# Swapping side chains on a minibinder for a bacterial DNA specificity protein

The target was a bacterial type I restriction modification DNA specificity domain protein: MKNVKLAELVISLESGGRPKGGAIEEIDGAIPSIGAEHLNNDGGFNLKNIKYIPKKYFKELSTGIIKTEDILIVKDGATTGKTSFVSSGFPFTEAAVNEHVFILKLDKQLANPQFVFQFLRSKVGRKQILNDFRGATVGGISKRFVEIVQVPLPPLSEQIQIAEILT

The starting design was an 89-residue minibinder: MSLKEFIEGFSEEEKKEIRGALLAFALFKSDGELAKKAFDKIDEILKKFSENPELVEEYMAEKKEFLEEVEENGEEFVELGKKLAEELE

Folding the sequences together gives this model.
Amino acid sequence: MKNVKLAELVISLESGGRPKGGAIEEIDGAIPSIGAEHLNNDGGFNLKNIKYIPKKYFKELSTGIIKTEDILIVKDGATTGKTSFVSSGFPFTEAAVNEHVFILKLDKQLANPQFVFQFLRSKVGRKQILNDFRGATVGGISKRFVEIVQVPLPPLSEQIQIAEILT
Amino acid sequence: MSLKEFIEGFSEEEKKEIRGALLAFALFKSDGELAKKAFDKIDEILKKFSENPELVEEYMAEKKEFLEEVEENGEEFVELGKKLAEELE
């Protein structure tokens, strides 16, 4: 089994942000802003009490925009390392992450996103993400975790087969 | 009936699913939740063993022992899982 550094499979690792004045109420045209509290412990989402950002701010974003098959990872706080997968069942057409959540976007020619997600949420993957830190402090994880994490990477056809079983 | 003859009765789709489950188990054996998902899928596909009591007893003994040994030993069961996956290809 070939192990590959996670960074080699990544198109981008993006941080979310915060608009001036912070999050806003749900109004016409406001865009959902996904935070750490919205990632559940099962690799999915708990979409209660959604915060919003202005559409003008969202249109100006070049990073932090959520797309199907993205992997979301809590960057800091009490649930650092919590990981969720943006499936086709994700209910928002337009959404962004806030400053406490990373978006990991994978090169689909190199790796199946669902397969990599299952590895990252596993005990081994989670341990590697958190061992990137100096004692896993409240300071969170840095973007360097993609340089540390080693992904066991079978051929893409096998990744797809494995992902289908685990999903 | 031998285990090989039993497996040859599976559809091509069933063979692929079993292969995927064995590969998943070999890769995620140390993660109890993911290992259980892989085994539950194998059980679903291999329910045809229930039509042959001798094979059912053999399978159930191997499954139980396999799960116990996975908790205690790693690499040997990864290699076994890979060999079984190759035979179902």

The target site was mostly helical. Phe115, Phe119, Ile162, Ile165 and Leu166 offered a hydrophobic surface, extended by Met1, Pro152, Pro154 and Pro155. Its polar residues included Gln118, Arg121, Ser122, Lys123, Glu158 and Gln161. Throughout, Met1 and residues numbered above 100 belong to the target, and all others to the binder.

All structures and binding effects here were predicted by computer, not measured at the bench. Each mutant was compared with the parent sequence, meaning the best design up to that point.

## 1. Glu17Tyr and Leu34Tyr

Glu17, in the binder's second helix, grazed target Ile165, while Leu34, in the third, rested against Leu166. With tyrosine at both positions, predicted binding was reduced. No reliable model of the complex emerged, and neither swap could be blamed individually.

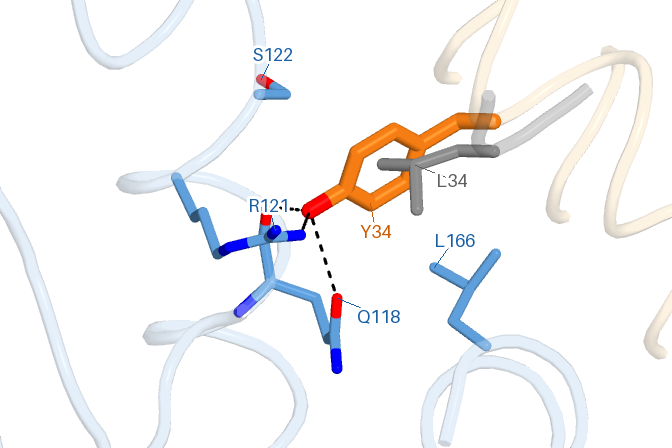
Leu34Tyr, with the old side chain in gray, the new one in orange, and target Gln118, Arg121, Ser122 and Leu166 in blue. In every panel, a dashed line is a polar contact in that particular model; some don't hold up in repeat predictions, and the text doesn't count them.

## 2. Gly20Val

Gly20, in helix 2, made only glancing contact with target Gln161, Ile162 and Ile165. Valine improved predicted binding, and this mutant became the parent sequence. Val20 settled against Gln161, although binder Arg19 lost its packing against Glu158 and its hydrogen bond to Gln161, and Ala21 left Ile165. Valine may have filled space that glycine left empty.

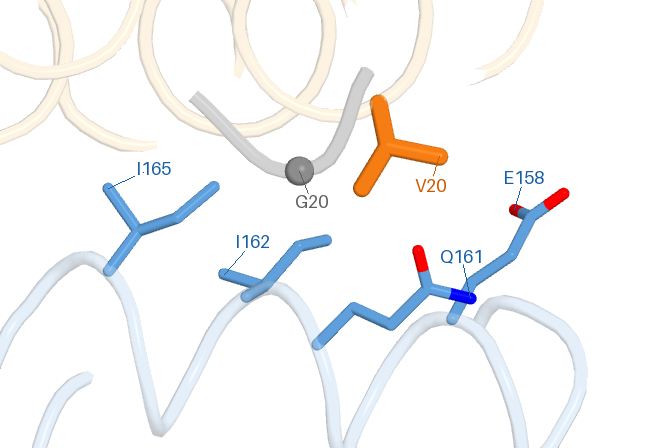
Gly20Val beside target Glu158, Gln161, Ile162 and Ile165.

## 3. Leu34Phe

The binder leucine lying against target Leu166 was swapped for phenylalanine. Predicted binding was reduced. The ring kept Leu166 and reached Arg121 and Ser122, but binder Asp31 stopped packing against Ser122, suggesting that the extra bulk crowded a neighbor.

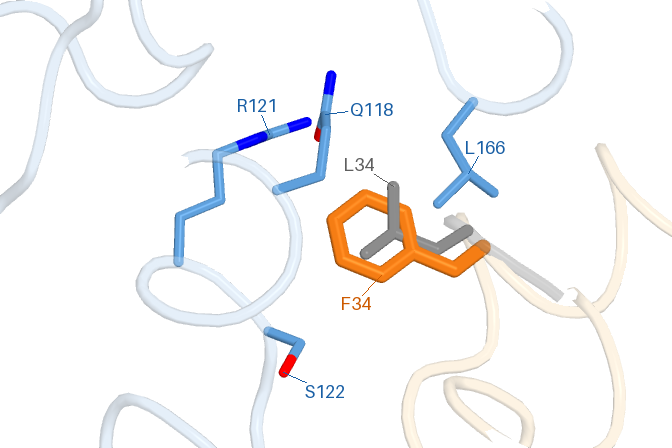
Leu34Phe with target Gln118, Arg121, Ser122 and Leu166.

## 4. Asp31His

Asp31, in the loop between binder helices 2 and 3, touched target Ser122 and hydrogen-bonded to the Lys123 backbone. Histidine here reduced predicted binding. It stayed against Ser122, and binder Leu34 gained contact with Gln118, but the hydrogen bond disappeared. Aspartate's compact carboxylate was probably better placed to accept it.

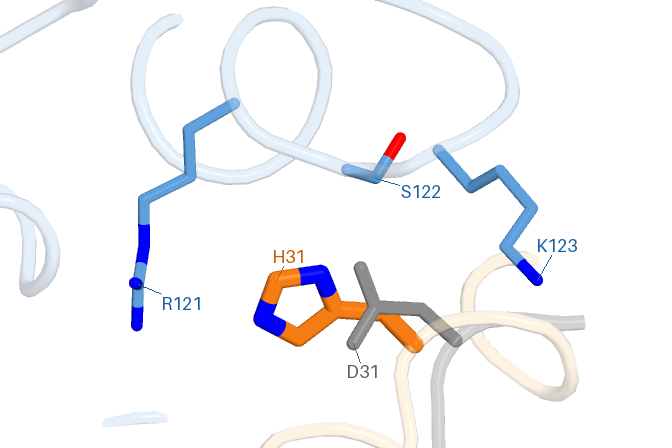
Asp31His near target Arg121, Ser122 and Lys123.

## 5. Phe28Tyr and Glu33Met

Phe28, in helix 2, nestled among target Gln118, Phe119, Ser122 and Leu166, whereas Glu33, in helix 3, had no consistent partner in this parent. Together the swaps reduced predicted binding. Tyr28 kept those contacts and added a hydrogen bond to the Phe119 backbone, while Met33 stayed unengaged. The contacts did not explain the decline.

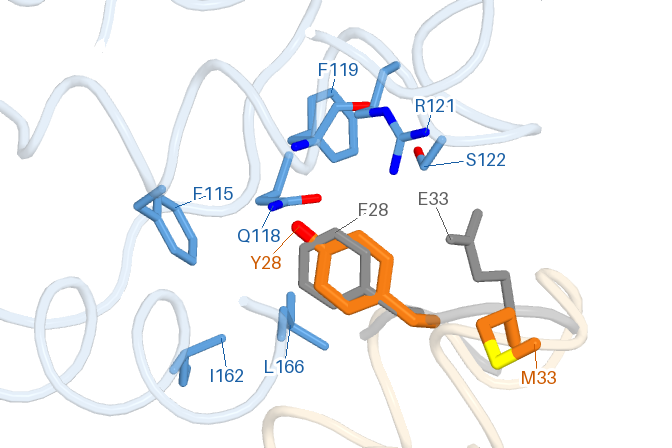
Phe28Tyr and Glu33Met, with target residues including Gln118, Phe119, Arg121, Ser122 and Leu166.

## 6. Asp31Leu and Lys37Gln

Both original residues hydrogen-bonded to the target backbone: Asp31 at Lys123, and helix 3's Lys37 at Leu166, which it also leaned against. Predicted binding was sharply reduced, and the binder could not be placed with confidence. Leucine's side chain cannot form hydrogen bonds, a plausible cost, though either swap could have been responsible.

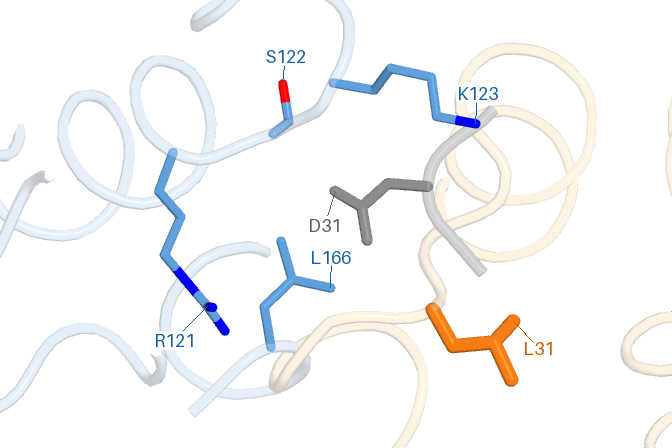
Asp31Leu overlaid on the parent's pose, near target Arg121, Ser122, Lys123 and Leu166.

## 7. Asp31Ile and Leu34Asn

This mutant replaced the aspartate at target Ser122 and Lys123 with a hydrophobic residue, and the leucine at Leu166 with a polar one. It showed greatly reduced predicted binding and no dependable bound arrangement. The pair may have sacrificed both a hydrogen bond and hydrophobic packing.

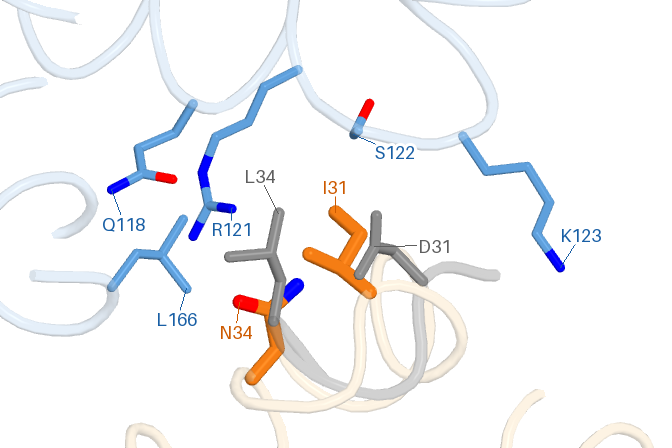
Asp31Ile and Leu34Asn laid onto the parent's pose, with target residues including Ser122, Lys123 and Leu166.

## 8. Leu27Phe

Leu27, in helix 2, sat against target Met1, Phe115 and Pro152. Enlarging it to phenylalanine reduced predicted binding. The ring added Pro154 and Ile162 to those partners, but binder Leu23 lost Ile162 and Asp31 lost its bond to Lys123. Accommodating the ring apparently disturbed other parts of the interface.

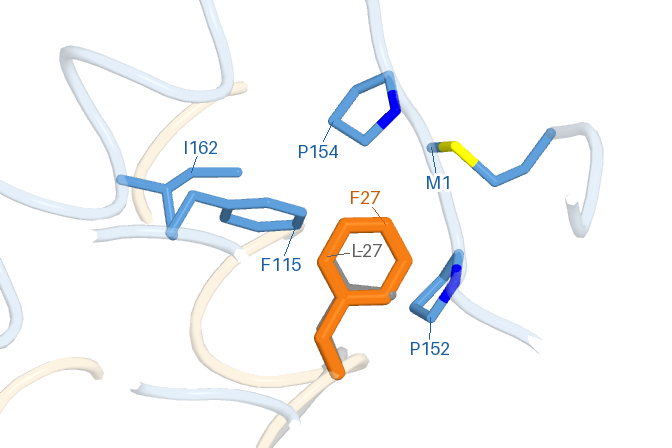
Leu27Phe among target Met1, Phe115, Pro152, Pro154 and Ile162.

## 9. Leu27Asp

The same leucine, facing target Met1, Phe115 and Pro152, became aspartate. Predicted binding was strongly reduced, leaving the binder's position uncertain. A likely reason was the cost of stripping water from a charged group to bury it against a nonpolar patch.

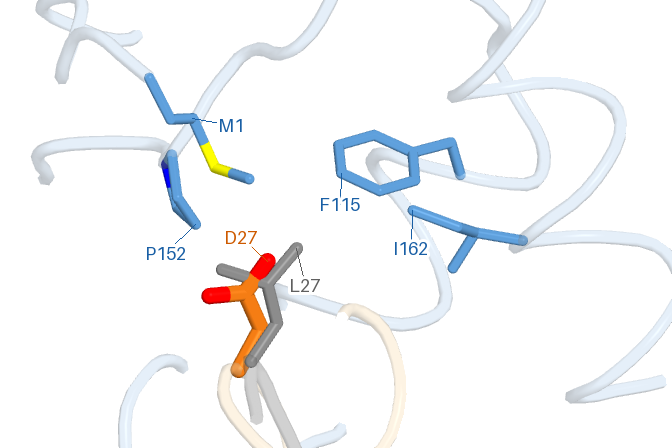
Leu27Asp with target Met1, Phe115, Pro152 and Ile162.

## 10. Leu23Phe and Leu27Phe

Binder Leu23 touched target Met1, Pro154 and Ile162, one helical turn from Leu27 on Met1, Phe115 and Pro152. With both swapped for phenylalanine, predicted binding was greatly reduced. The modelled complex was too uncertain to interpret, but the adjacent rings may have overfilled the available space.

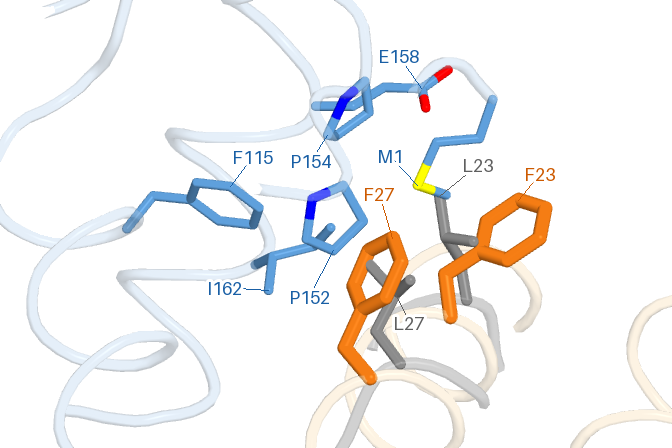
Leu23Phe and Leu27Phe beside target Met1, Phe115, Pro152, Pro154, Glu158 and Ile162.

## 11. Phe28Leu

Leucine replaced the binder ring that contacted target Gln118, Phe119, Ser122 and Leu166. The swap reduced predicted binding. Leu28 retained all but Ser122, and Asp31's hydrogen bond to Lys123 vanished. The full ring may have helped seat the nearby binder loop.

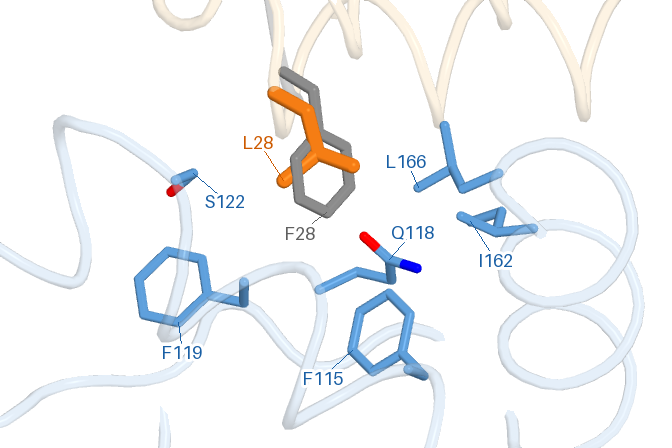
Phe28Leu among target Phe115, Gln118, Phe119, Ser122, Ile162 and Leu166.

## 12. Leu23Thr and Leu27Ile

The binder leucines covering target Met1, Phe115, Pro152, Pro154 and Ile162 gave way to residues that branch close to the backbone. Predicted binding was greatly improved, and both swaps joined Val20 in the parent sequence. Thr23 touched only Ile162, while Ile27 kept Met1, Phe115 and Pro152 and took over Pro154. A smaller residue at 23 may have let its neighbor fit better, though neither swap was tested alone.

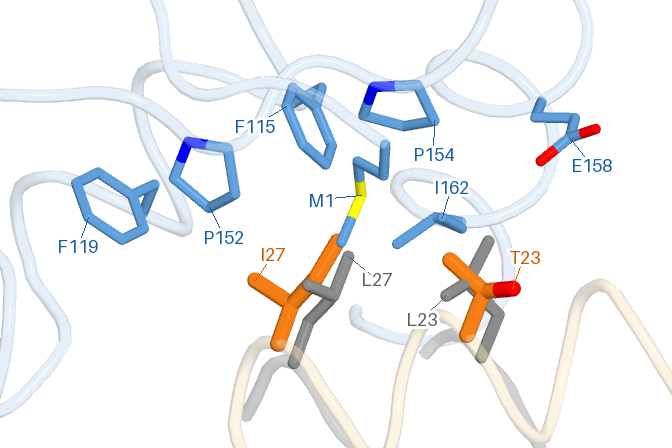
Leu23Thr and Leu27Ile, with target residues including Met1, Phe115, Pro152, Pro154 and Ile162.

## 13. Ala24Val and Lys37Ile

Ala24, in helix 2, lay against target Ile162. Lys37 touched Leu166 and bonded to its backbone, but also sat near the like-charged Arg121. Predicted binding was steeply reduced by these swaps, and no trustworthy pose resulted. Crowding at 24 or loss of lysine's hydrogen bond could have outweighed any relief of repulsion.

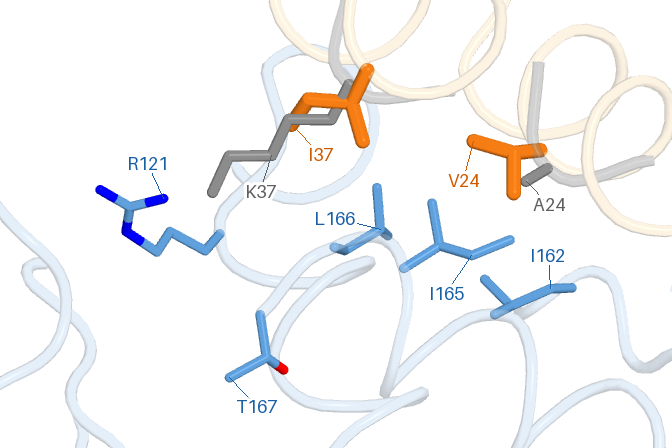
Ala24Val and Lys37Ile near target Arg121, Ile162, Ile165, Leu166 and Thr167.

## 14. Arg19Tyr and Asp43Lys

Neither Arg19 in helix 2 nor Asp43 in helix 3 held a lasting target contact in this parent. Swapping both greatly improved predicted binding, giving a new parent sequence. Tyr19 and Lys43 also lacked steady partners, but binder helix 5 gained contacts: Val78 with target Met1, and Lys82 and Ala85 with Pro155. The effect may have been indirect, through a shift in how the helices sat, and could not be assigned to either swap.

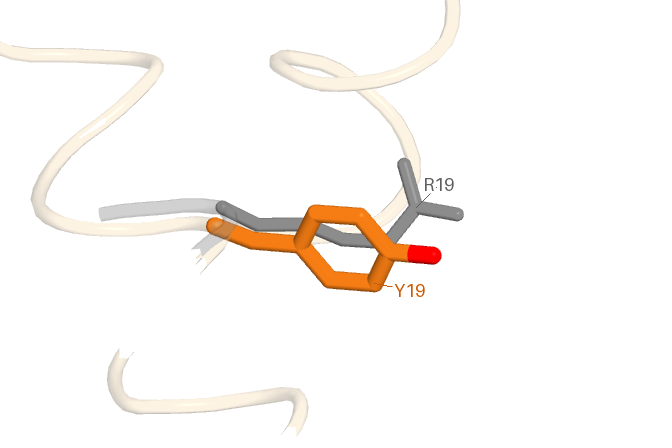
Arg19Tyr, with no target residue near enough to be drawn.

## 15. Ala24Met and Lys82Leu

Binder Ala24 rested on target Ile162, and Lys82 on Pro155. In this mutant, predicted binding was reduced. Met24 spanned Ile162, Ile165 and Leu166, Leu82 kept Pro155, and binder Glu79 gained a hydrogen bond to the Met1 backbone. However, Thr23 lost Ile162, and target Arg121 parted from both Lys37 and its salt-bridge partner in the parent, Glu33. Methionine's bulk may have displaced its neighbors, though Leu82 could also have contributed.

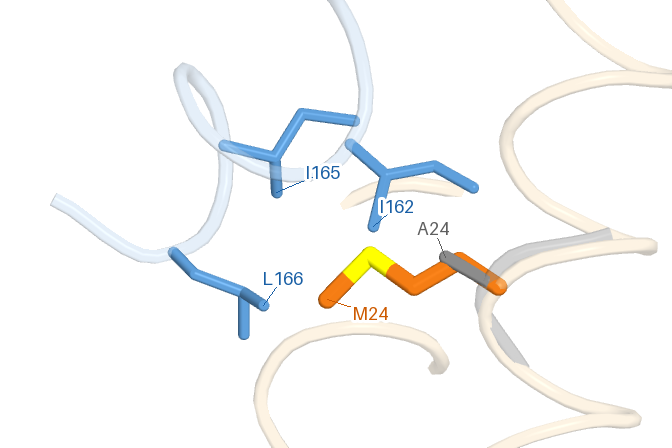
Ala24Met beside target Ile162, Ile165 and Leu166.

## 16. Lys37Asp and Ala38Asp

In helix 3, Lys37 held target Leu166 near Arg121, while Ala38 just brushed Ile165. Aspartate at both positions severely reduced predicted binding, and the binder's placement became unreliable. Despite the positive Arg121 nearby, short acidic side chains probably suited these hydrophobic residues poorly and could not replace lysine's hydrogen bond.

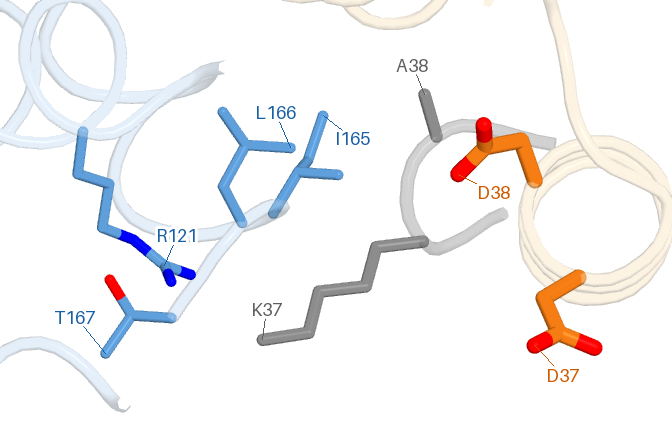
Lys37Asp and Ala38Asp overlaid on the parent's pose, with target Arg121, Ile165, Leu166 and Thr167.

## The best design

The best sequence carried Arg19Tyr, Gly20Val, Leu23Thr, Leu27Ile and Asp43Lys: MSLKEFIEGFSEEEKKEIYVALTAFAIFKSDGELAKKAFDKIKEILKKFSENPELVEEYMAEKKEFLEEVEENGEEFVELGKKLAEELE

Its predicted binding was greatly improved over the starting design, and its interface was modelled with confidence.

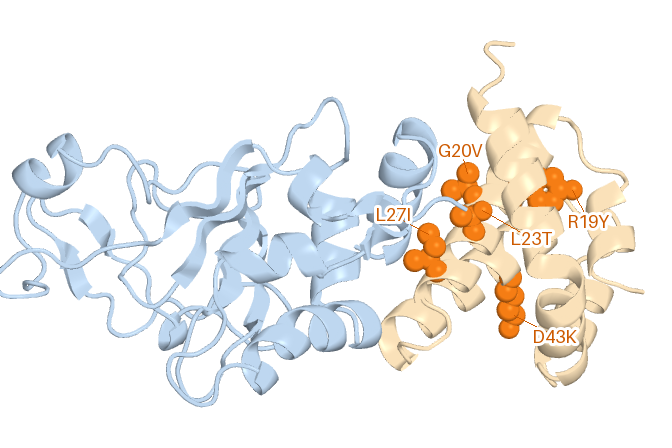
The whole final complex, with the target in pale blue, the binder in pale orange and the side chains changed from the start as orange spheres.

## What this target wants from a binder

The predictions favored closely fitted side chains along binder helix 2: valine at 20 against target Glu158 and Gln161, small threonine and alanine at 23 and 24 against Ile162, isoleucine at 27 on the patch around Met1 and Phe115, and phenylalanine at 28 by Phe119, Ser122 and Leu166.

Around that core, they favored keeping Asp31 and Lys37 for hydrogen bonds to the target backbone, and Leu34 for packing against Leu166. The final model also paired Glu33 with target Arg121, set Lys41 against Ile165, and brought helix 5 onto Met1 and Pro155. Tyr19 and Lys43 were favored as a pair despite lacking steady contacts of their own.

The predictions argued against negative charge at 27, aromatic rings at 27 or 34, a smaller residue at 28, and giving up aspartate at 31. Bulk at 23 or 24 and replacement of Lys37 also fared poorly, although only in double swaps. Larger side chains often reached more of the target while other contacts slipped away, so each swap was best judged across the whole interface.